# An antibody Fv against a Photobacterium DUF5062 protein

The target is a DUF5062 domain-containing protein from Photobacterium, or possibly one domain of it: MKKTKNEAKLLKKALEIGFAFAKKQGFGDLDRSVGSTDRVECIYRLLVDCKQITPLAVDQEDGVHMKHKLVLWISRLLPPDHELLN

The starting antibody Fv is: VH: EVQLVESGGGLVKPGGSLRLSCAASGFTFSDYWMHWVRQTPEKRLEWVATINPDGSRTYFPDSVKGRFTISRDNAKNSLYLQMNSLRAEDTAVYYCARSSLDIEELSGGGMSVWGQGTTVTVSS VL: DIVMTQTPLSLSVTPGQPASISCKSSQRLVNIDGGSRVNWYLQKPGQSPQLLIYYTDIRFSGVPDRFSGSGSGTDFTLKISRVEAEDVGVYYCMQRTRYPYTFGGGTKVEIK

Predicted starting complex, target first:
């Protein structure tokens, strides 16, 4: 698994945008209903269910790989000049 | 039904100006990044301008920077391209295009919805 | 500016046969995650361009799975596994890894 520059900041951004996306998909304010330790998995599964990312292999479906998957997702969709990508 | 309809094209002399409009319908216009792309008579595609959802950021290639301005009126679901100091090489069909995602901070995967285009001819 | 060079300029394909279109960039197109923001568009006769593939290999919604993208660095490819009559038109690659965004010169695909 390759490390991405600014990974922690990108993860935070991915979670913020992921919960906004959940509202637009009709799931309401999921951020209020999910504990902090479950936020990564919540957004990961939402994005898989909405076909925004492909699921991890069964033997890689853990918190570390889920975080990285979210980081990659957001890095692909942010504007190319975004500060977190440079 | 998602639609983008361009208007305002026409014949103009070098050094002249035109303002293009793009009317959007069938989606929440204010959530999307918007673009102008032109197609030359030789069928080459050239990116012309990009604007983010609230209009606070605009982007241009050097070939039009300083001559063209992109703006939007979210209350009217309208995108605009003001073209000044027009040159023969600006002759093209101008398309407006919408990003693939409706999340304000994301420019998305690219330009997924395109209008039918409006023709601009710059000739003496 | 990054130049995107497409080959071939045109293809004449028997229906049901594969087609492959190459796009080469003048500079490496590497996003922070190691991938490339390279898109493929099809412009059918009399129509506006339509998005087929984004981010090198991700099919846009509703695009048939006979279209696939691949590549890295400077070399990118669009493949059509079995060309159908509705696939006729001009194919363009486009990079959005760096401003300004730039398109390839196009590849015309015809049925013979």
């Amino acid at each position: 698994m390759k490390k991405t520059k600014n990974e922690a900041k990108l993860l935070k951004k991915a979670l913020e945008i992921g919960f906004a996306f959940a509202k637009k998909q009709g799931f309401g304010d999921l951020d209020r209903s999910v504990g902090s330790t479950d936020r990564v998995e919540c957004i990961y599964r939402l994005l898989v269910d909405c076909k925004q990312i492909t699921p991890l292999a069964v033997d890689q479906e853990d918190g570390v790989h889920m975080k990285h998957k979210l980081v990659l997702w957001i890095s692909r969709l942010l504007p190319p000049d975004h500060e977190l990508l440079n | 039904e998602v639609q983008l309809v361009e208007s305002g094209g026409g014949l103009v002399k070098p050094g002249g100006s035109l303002r293009l409009s793009c009317a959007a319908s069938g989606f929440t216009f204010s959530d999307y990044w918007m673009h102008w792309v032109r197609q030359t008579p030789e069928k080459r595609l050239e990116w012309v301008a990009t604007i983010n959802p609230d209009g606070s950021r605009t982007y241009f290639p050097d070939s039009v920077k300083g001559r063209f301005t992109i703006s939007r009126d979210n209350a009217k679901n309208s995108l605009y391209l003001q073209m000044n100091s027009l040159r023969a090489e600006d002759t093209a069909v101008y398309y407006c295009a919408r990003s693939s995602l409706d999340i304000e901070e994301l420019s998305g995967g690219g330009m997924s919805v395109w209008g039918q285009g409006t023709t601009v001819t710059v000739s003496s | 500016d990054i130049v995107m060079t497409q080959t071939p300029l045109s293809l004449s394909v028997t229906p049901g046969q594969p087609a492959s279109i190459s796009c080469k960039s003048s500079q490496r197109l590497v996003n922070i995650d190691g991938g490339s923001r390279v898109n493929w568009y099809l412009q059918k006769p009399g129509q506006s361009p339509q998005l087929l593939i984004y981010y090198t290999d991700i099919r846009f919604s509703g695009v048939p799975d006979r279209f696939s993208g691949s590549g890295s660095g400077t070399d990118f490819t669009l493949k059509i596994s079995r060309v159908e009559a509705e696939d006729v038109g001009v194919y363009y690659c486009m990079q959005r890894t760096r401003y300004p965004y730039t398109f390839g010169g196009g590849t015309k695909v015809e049925i013979k």

Numbering runs sequentially along each chain shown. All structures and binding outcomes here come from calculation rather than measurement.

The site combines a helical surface bearing Lys13, Ile17, Phe21 and Lys24 with a helix end, Leu72 to Leu77, and the loop that follows it through Asp81. The binder's CDR-H3 lays hydrophobic side chains against target Ile17, Phe21, Ile74 and Leu77, while the light chain gathers around target Ser75 to Asp81. Acidic binder residues pair with target Lys13, Lys24 and Arg76.

Each candidate is built on and compared with the baseline, the best design so far.

## 1. Heavy-chain Ser107 to Ile, light-chain Tyr99 to Ile

Heavy-chain Ser107, in CDR-H3, shares a backbone hydrogen bond with target Leu77 and rests against target Pro79. Light-chain Tyr99, in CDR-L3, covers target Pro80 and Asp81.

Putting isoleucine at both positions is predicted to weaken binding. No reliable placement emerges, so the cost cannot be assigned to either swap.

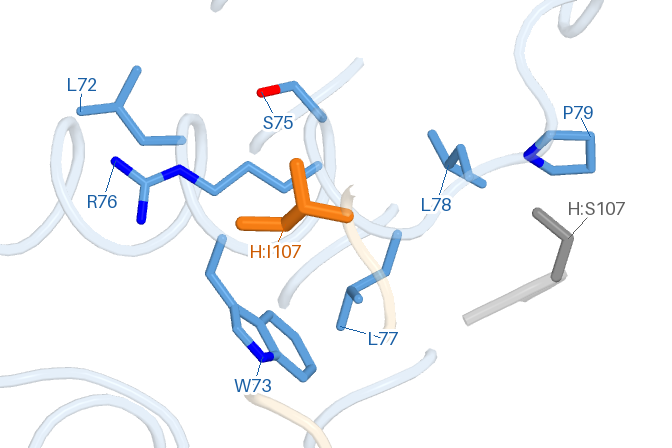
Heavy-chain Ser107 to Ile is overlaid on the baseline pose near target Leu77 and Pro79, with the old side chain gray, the new one orange and target residues blue. Each close-up shows one of several predicted models, with close polar atoms joined by dashes; the text counts only contacts that most of the models share.

## 2. Heavy-chain Ser107 to Trp, light-chain Tyr99 to Gly

The serine beside target Pro79 becomes a large aromatic residue, while the tyrosine over target Pro80 and Asp81 gives up its side chain.

The calculation disfavors the pair and leaves the pose uncertain. Crowding at one position and lost packing at the other are both plausible.

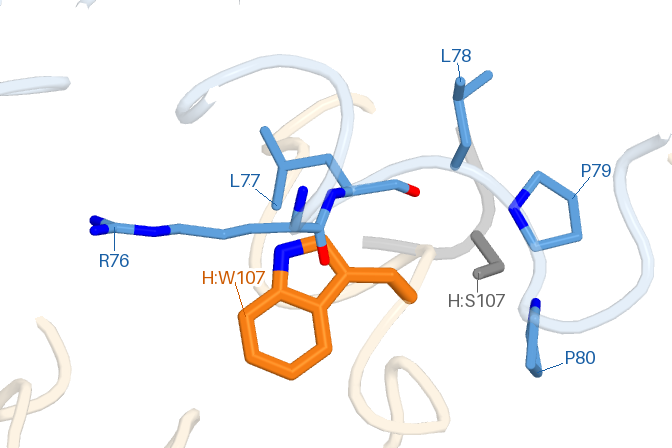
Heavy-chain Ser107 to Trp is overlaid on the baseline pose beside target Leu77, Pro79 and Pro80.

## 3. Heavy-chain Ser107 to Trp

Here the serine that meets target Leu77 and Pro79 is the only residue changed.

This swap alone is predicted to weaken binding. Without a dependable structure the reason is an inference: a loop that approaches closely enough to bond backbone to backbone may accommodate serine more easily than a bulky indole.

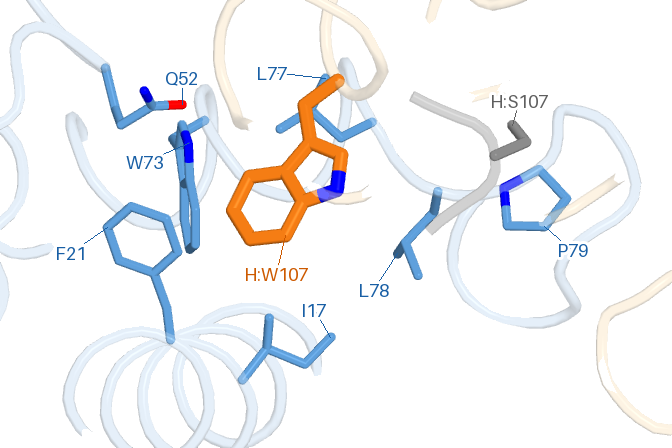
Heavy-chain Ser107 to Trp is superimposed on the baseline pose among target Phe21, Trp73, Leu77 and Pro79.

## 4. Light-chain Arg37 to Tyr and Tyr55 to Phe

Light-chain Arg37, in CDR-L1, hydrogen-bonds to the backbone of target Ser75 and Leu78 and lies against Pro80. Light-chain Tyr55, in CDR-L2, leans on target Arg76.

The candidate is disfavored by the calculation, and its contacts are unresolved. Arginine can donate hydrogen bonds to several carbonyls exposed at a helix end, which tyrosine cannot match. That may explain the result, although the hydroxyl removed at position 55 could also matter.

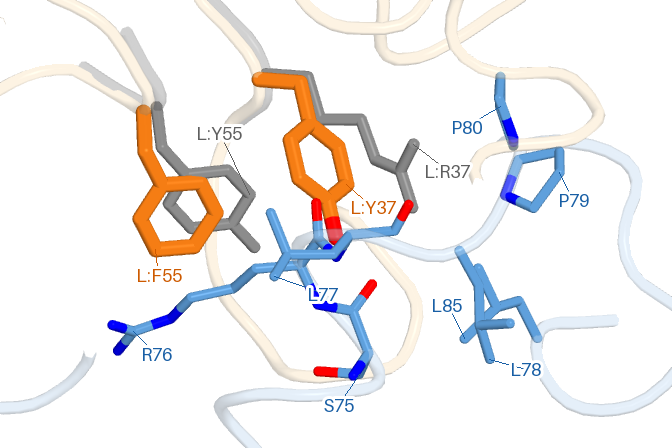
Light-chain Arg37 to Tyr and Tyr55 to Phe are overlaid on the baseline pose near target Ser75, Arg76 and Leu78.

## 5. Heavy-chain Ser107 to Trp, light-chain Arg37 to Val

Both original residues bond to the target backbone, the serine at Leu77 and the arginine at Ser75 and Leu78.

Predicted binding weakens, with no trustworthy pose. Valine's side chain cannot form hydrogen bonds, but the tryptophan is already unfavorable alone, so valine's share is unknown.

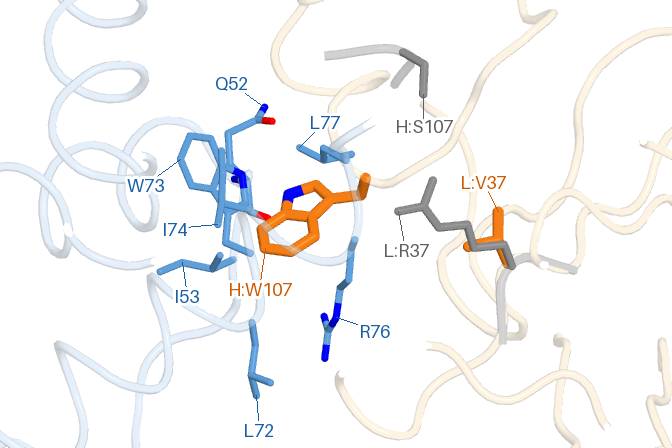
Heavy-chain Ser107 to Trp and light-chain Arg37 to Val are laid onto the baseline pose near target Trp73, Arg76 and Leu77.

## 6. Heavy-chain Tyr59 to Phe and Gly108 to Ser

Heavy-chain Tyr59, in CDR-H2, contacts target Asp81. Heavy-chain Gly108 supplies another backbone hydrogen bond from CDR-H3 to target Leu77.

The calculation disfavors these swaps and cannot place the complex with confidence. Glycine may permit a turn that serine strains, but that effect is not separated from the loss of the tyrosine hydroxyl.

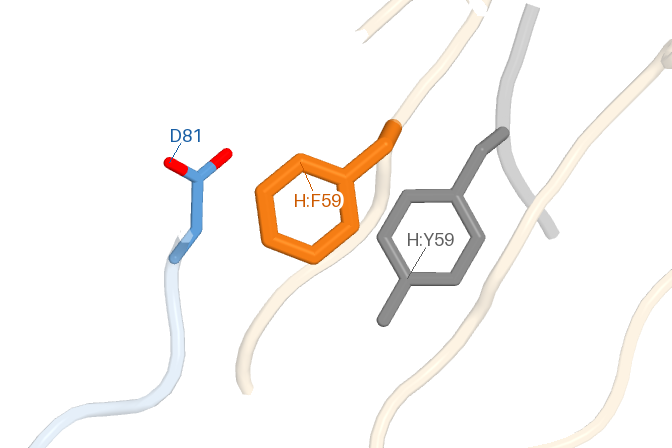
Heavy-chain Tyr59 to Phe appears beside target Asp81.

## 7. Light-chain Ile32 to Ser and Asp33 to Gly

In CDR-L1, light-chain Ile32 touches target Thr4, Lys5 and Leu85. Light-chain Asp33 sits against target Leu72 and forms a salt bridge with Arg76.

Shortening both is predicted to weaken binding. The new arrangement is uncertain, but removing hydrophobic surface and a charge partner together probably loosens this loop's hold.

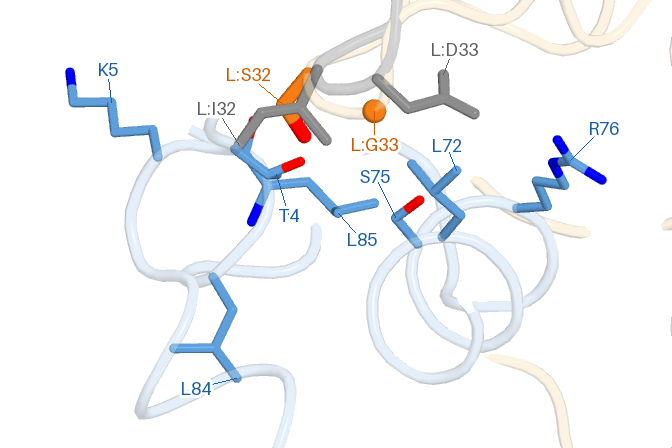
Light-chain Ile32 to Ser and Asp33 to Gly are overlaid on the baseline pose near target Thr4, Leu72, Arg76 and Leu85.

## 8. Light-chain Asp33 to Glu

The aspartate that contacts target Leu72 and pairs with Arg76 grows by one methylene and keeps its charge.

The swap is disfavored by the calculation, and no clear binding geometry results. Charge alone appears insufficient here. The shorter side chain probably positions its carboxylate better for target Arg76.

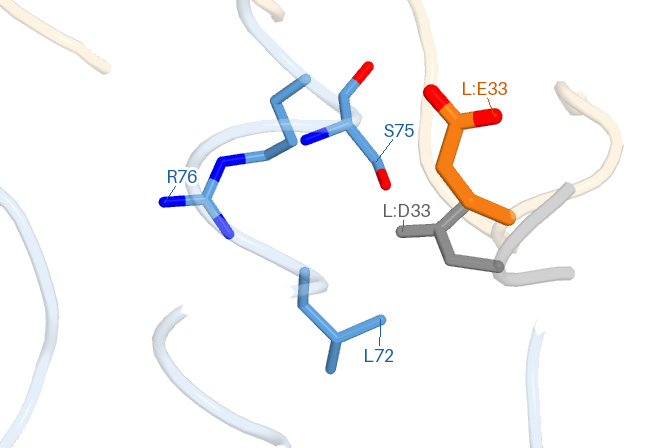
Light-chain Asp33 to Glu is shown with target Leu72, Ser75 and Arg76.

## 9. Heavy-chain Ile103 to Tyr, light-chain Tyr99 to His

Heavy-chain Ile103, in CDR-H3, lies across target Ile17 and Phe21. Light-chain Tyr99 covers target Pro80 and Asp81.

Predicted binding is about unchanged, and the starting design remains the baseline. The new tyrosine keeps target Ile17 and exchanges Phe21 for Ala20, while the histidine only grazes target Pro80. Light-chain Arg37 gains a hydrogen bond to the backbone of target Arg76. The swaps may each be tolerated, or their effects may cancel.

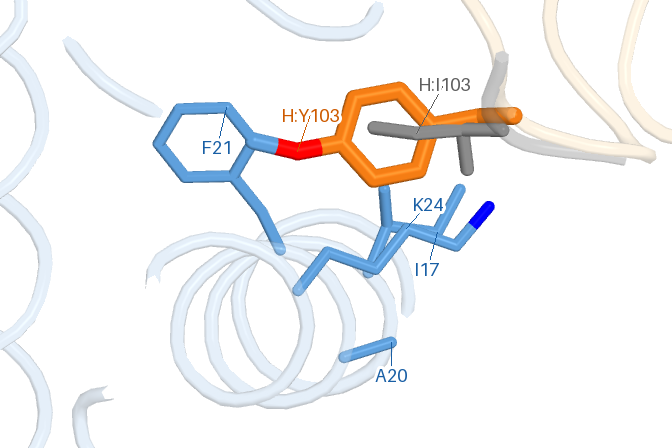
Heavy-chain Ile103 to Tyr is shown with target Ile17, Ala20, Phe21 and Lys24.

## 10. Heavy-chain Gly109 to Tyr, light-chain Thr97 to Ser

Heavy-chain Gly109, in CDR-H3, makes only glancing contact with target Leu77. Light-chain Thr97, in CDR-L3, just reaches target Pro80.

Together the swaps are predicted to strengthen binding, and both enter the baseline. The tyrosine settles against target Leu77, while the serine remains marginal. Light-chain Ile32 gains contact with target Ser75 and loses Lys5 and Leu85. Covering a hydrophobic leucine with an aromatic ring is a plausible source of the gain, though neither swap is tested alone.

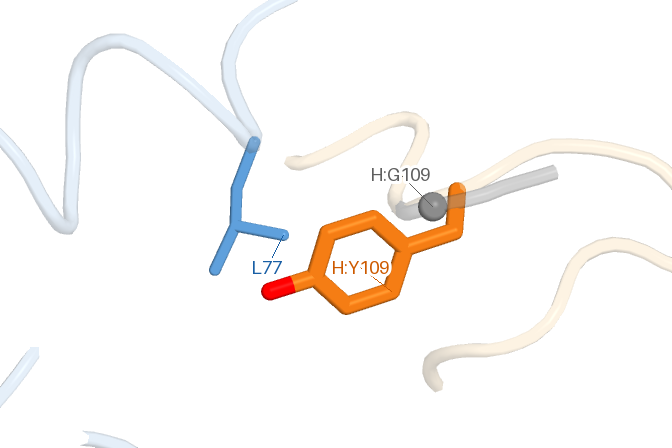
Heavy-chain Gly109 to Tyr appears beside target Leu77.

## 11. Heavy-chain Glu105 to Asn, light-chain Asn31 to Pro

Heavy-chain Glu105, in CDR-H3, lies along target Lys13 and Ile17, forming a salt bridge with the lysine near the like-charged target Glu16. Light-chain Asn31, in CDR-L1, hydrogen-bonds to target Ser75.

The calculation strongly disfavors this candidate and finds no convincing pose. Asparagine should ease repulsion from target Glu16, but it forfeits the salt bridge. Proline cannot donate hydrogen bonds and restricts its loop. Either change could be costly.

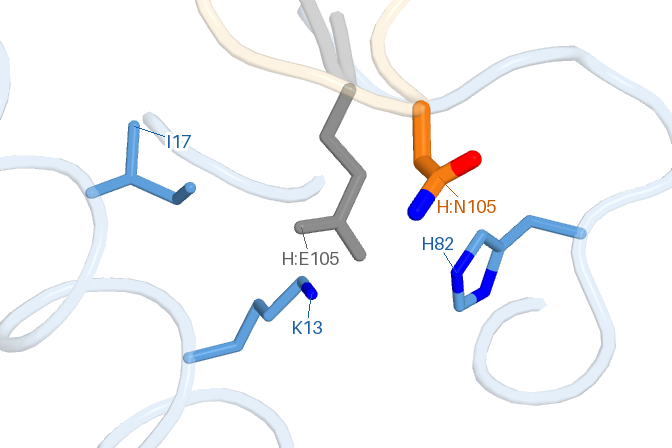
Heavy-chain Glu105 to Asn is shown with target Lys13, Ile17 and His82.

## 12. Heavy-chain Asp31 to Gln and Glu105 to Asp

Heavy-chain Asp31, in CDR-H1, pairs with target Lys24, and heavy-chain Glu105 with target Lys13. One acid becomes neutral and the other shorter.

The combination is predicted to weaken binding. Its geometry stays in doubt, but glutamine cannot form a salt bridge and aspartate may fall short of its lysine, so both pairings could suffer.

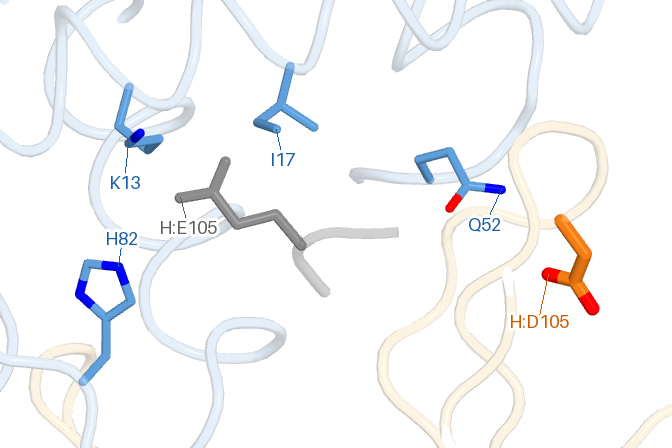
Heavy-chain Glu105 to Asp is superimposed on the baseline pose near target Lys13 and Ile17.

## 13. Light-chain Arg96 to Tyr

Light-chain Arg96, in CDR-L3, brushes target Arg76 and Pro80.

This single swap is strongly favored by the calculation and joins the baseline. The tyrosine itself only skims target Pro80. Light-chain Arg37 gains a hydrogen bond to the backbone of target Arg76 and loses its packing against Pro80, while heavy-chain Ile103 loses contact with target Ile17.

These shifts hardly explain so large a gain. One possibility is that removing a positive charge near target Arg76 relieves repulsion and lets the light chain sit better at the helix end.

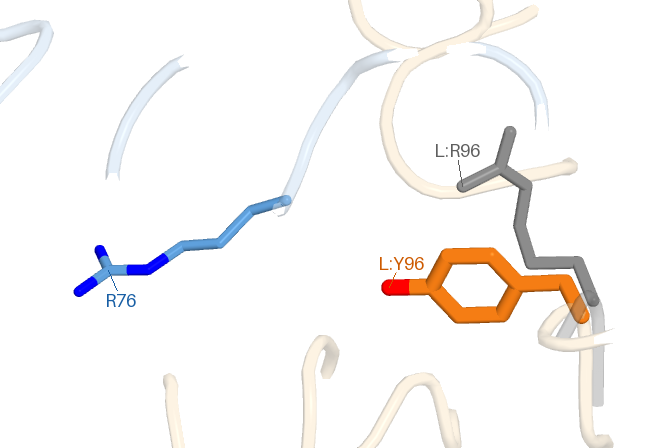
Light-chain Arg96 to Tyr appears with target Arg76.

## 14. Heavy-chain Tyr59 to His and Asp102 to Asn

Heavy-chain Tyr59 rests against target Asp81. Heavy-chain Asp102, in CDR-H3, hydrogen-bonds through its backbone to target Lys24.

Binding is predicted to strengthen, and both swaps are carried forward. The asparagine keeps the backbone bond, which needs no side-chain charge, while the histidine scarcely reaches target Asp81. The contacts do not explain the improvement or show which swap provides it.

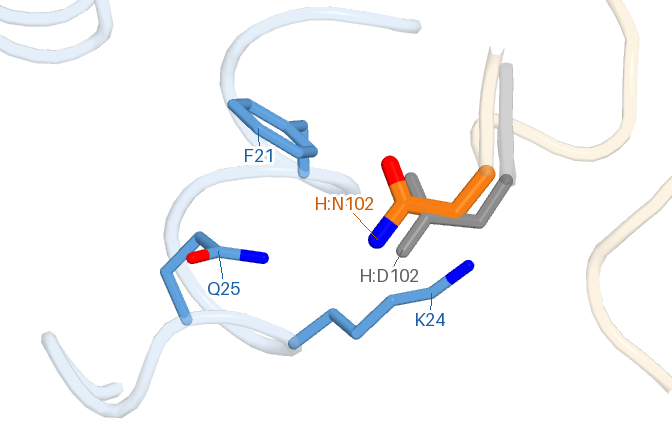
Heavy-chain Asp102 to Asn is shown with target Phe21, Lys24 and Gln25.

## 15. Heavy-chain Ser107 to Tyr, light-chain Asp33 to Glu

In this baseline the serine still meets target Leu77 and Pro79, and the aspartate still touches target Leu72 and pairs with Arg76.

These swaps are predicted to weaken binding greatly. The tyrosine preserves the serine's contacts, but the glutamate lies against target Leu72 and Arg76 without a salt bridge. Light-chain Asn31 loses a hydrogen bond to target Ser75, light-chain Ile32 loses its packing there, and heavy-chain Leu106 parts from target Trp73. Heavy-chain His59 gains a hydrogen bond to target Asp81.

The longer acid may displace CDR-L1, consistent with candidate 8, and bulk at position 107 may add to the cost.

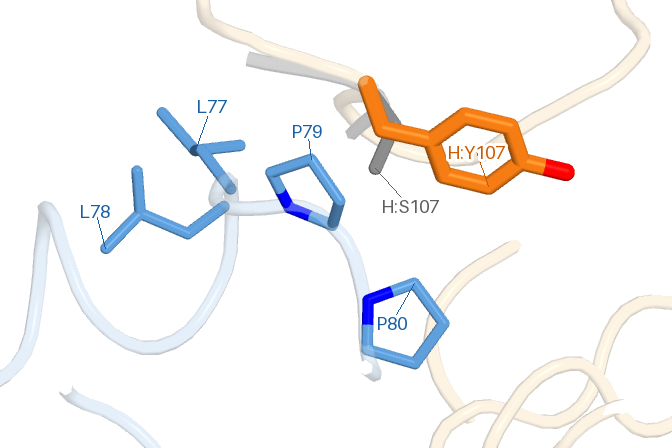
Heavy-chain Ser107 to Tyr is shown along target Leu77 through Pro80.

## 16. Heavy-chain Ser107 to Ile, light-chain Ile58 to Leu

The serine at target Leu77 and Pro79 changes together with light-chain Ile58, a CDR-L2 residue in faint contact with target Arg76.

The calculation disfavors the pair. The new isoleucine retains the backbone bond and the proline contact, while the leucine has no consistent partner on the target. The contacts offer little explanation, though once again a larger residue at position 107 finds no additional partner.

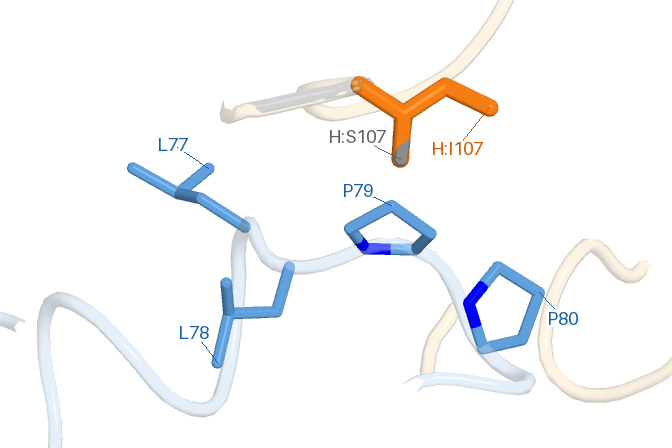
Heavy-chain Ser107 to Ile appears beside target Leu77 through Pro80.

## 17. Heavy-chain Asp31 to Tyr and Tyr109 to Phe

Heavy-chain Asp31 lies against target Lys24 and forms a salt bridge with it. Heavy-chain Tyr109 covers target Leu77.

Predicted binding falls sharply, with no reliable pose, and the baseline stands. Loss of the charge pair is a reasonable suspect, as in candidate 12, but the hydroxyl at position 109 may also contribute.

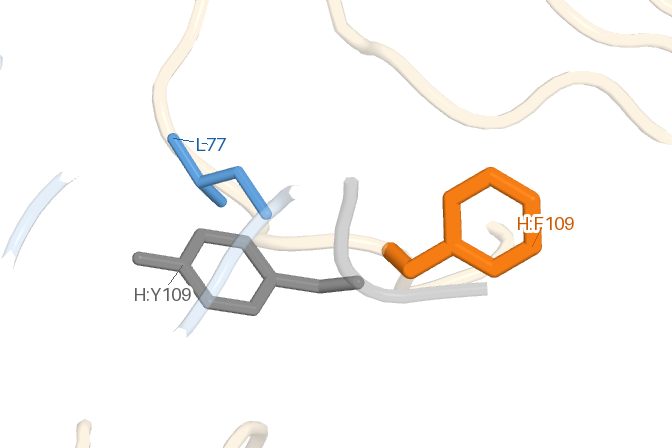
Heavy-chain Tyr109 to Phe is overlaid on the baseline pose beside target Leu77.

## The final design and what the target asks of a binder

The best design is candidate 14: VH: EVQLVESGGGLVKPGGSLRLSCAASGFTFSDYWMHWVRQTPEKRLEWVATINPDGSRTHFPDSVKGRFTISRDNAKNSLYLQMNSLRAEDTAVYYCARSSLNIEELSGYGMSVWGQGTTVTVSS VL: DIVMTQTPLSLSVTPGQPASISCKSSQRLVNIDGGSRVNWYLQKPGQSPQLLIYYTDIRFSGVPDRFSGSGSGTDFTLKISRVEAEDVGVYYCMQYSRYPYTFGGGTKVEIK

It carries heavy-chain Tyr59 to His, Asp102 to Asn and Gly109 to Tyr, with light-chain Arg96 to Tyr and Thr97 to Ser. The calculation favors it by a wide margin over the start, although confidence in its modelled interface is only moderate.

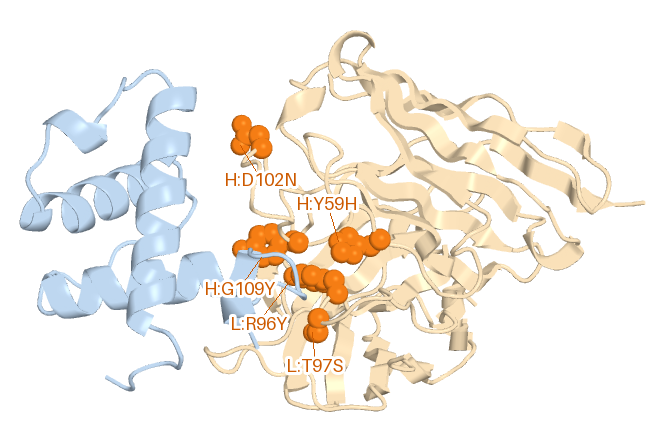
The final complex shows the target in pale blue, the binder in pale orange and the side chains that differ from the start as orange spheres.

The predictions favor a binder that grips the target backbone at the helix end and covers the hydrophobic surface around it. Heavy-chain Ser107 and Gly108 bond to target Leu77, and light-chain Arg37 donates hydrogen bonds to target Ser75, Arg76 and Leu78. Heavy-chain Leu101, Leu106 and Tyr109 surround target Leu77, while heavy-chain Ile103 meets target Phe21. The rings of heavy-chain Trp33 and light-chain Tyr99 and Tyr101 cover target Pro79 and Pro80.

Around this core, the favored designs keep heavy-chain Asp31 opposite target Lys24, heavy-chain Glu105 opposite target Lys13, and light-chain Asp33 opposite target Arg76. They also keep polar light-chain Asn31 and hydrophobic Ile32 beside target Ser75. Much of this picture rests on modelled contacts and paired swaps.

The single swaps give the clearest guidance. The predictions favor small serine over tryptophan at heavy-chain 107, where no candidate with a larger residue does well. Near target Arg76, they favor the short aspartate over glutamate at light-chain 33, and neutral tyrosine over positively charged arginine at light-chain 96.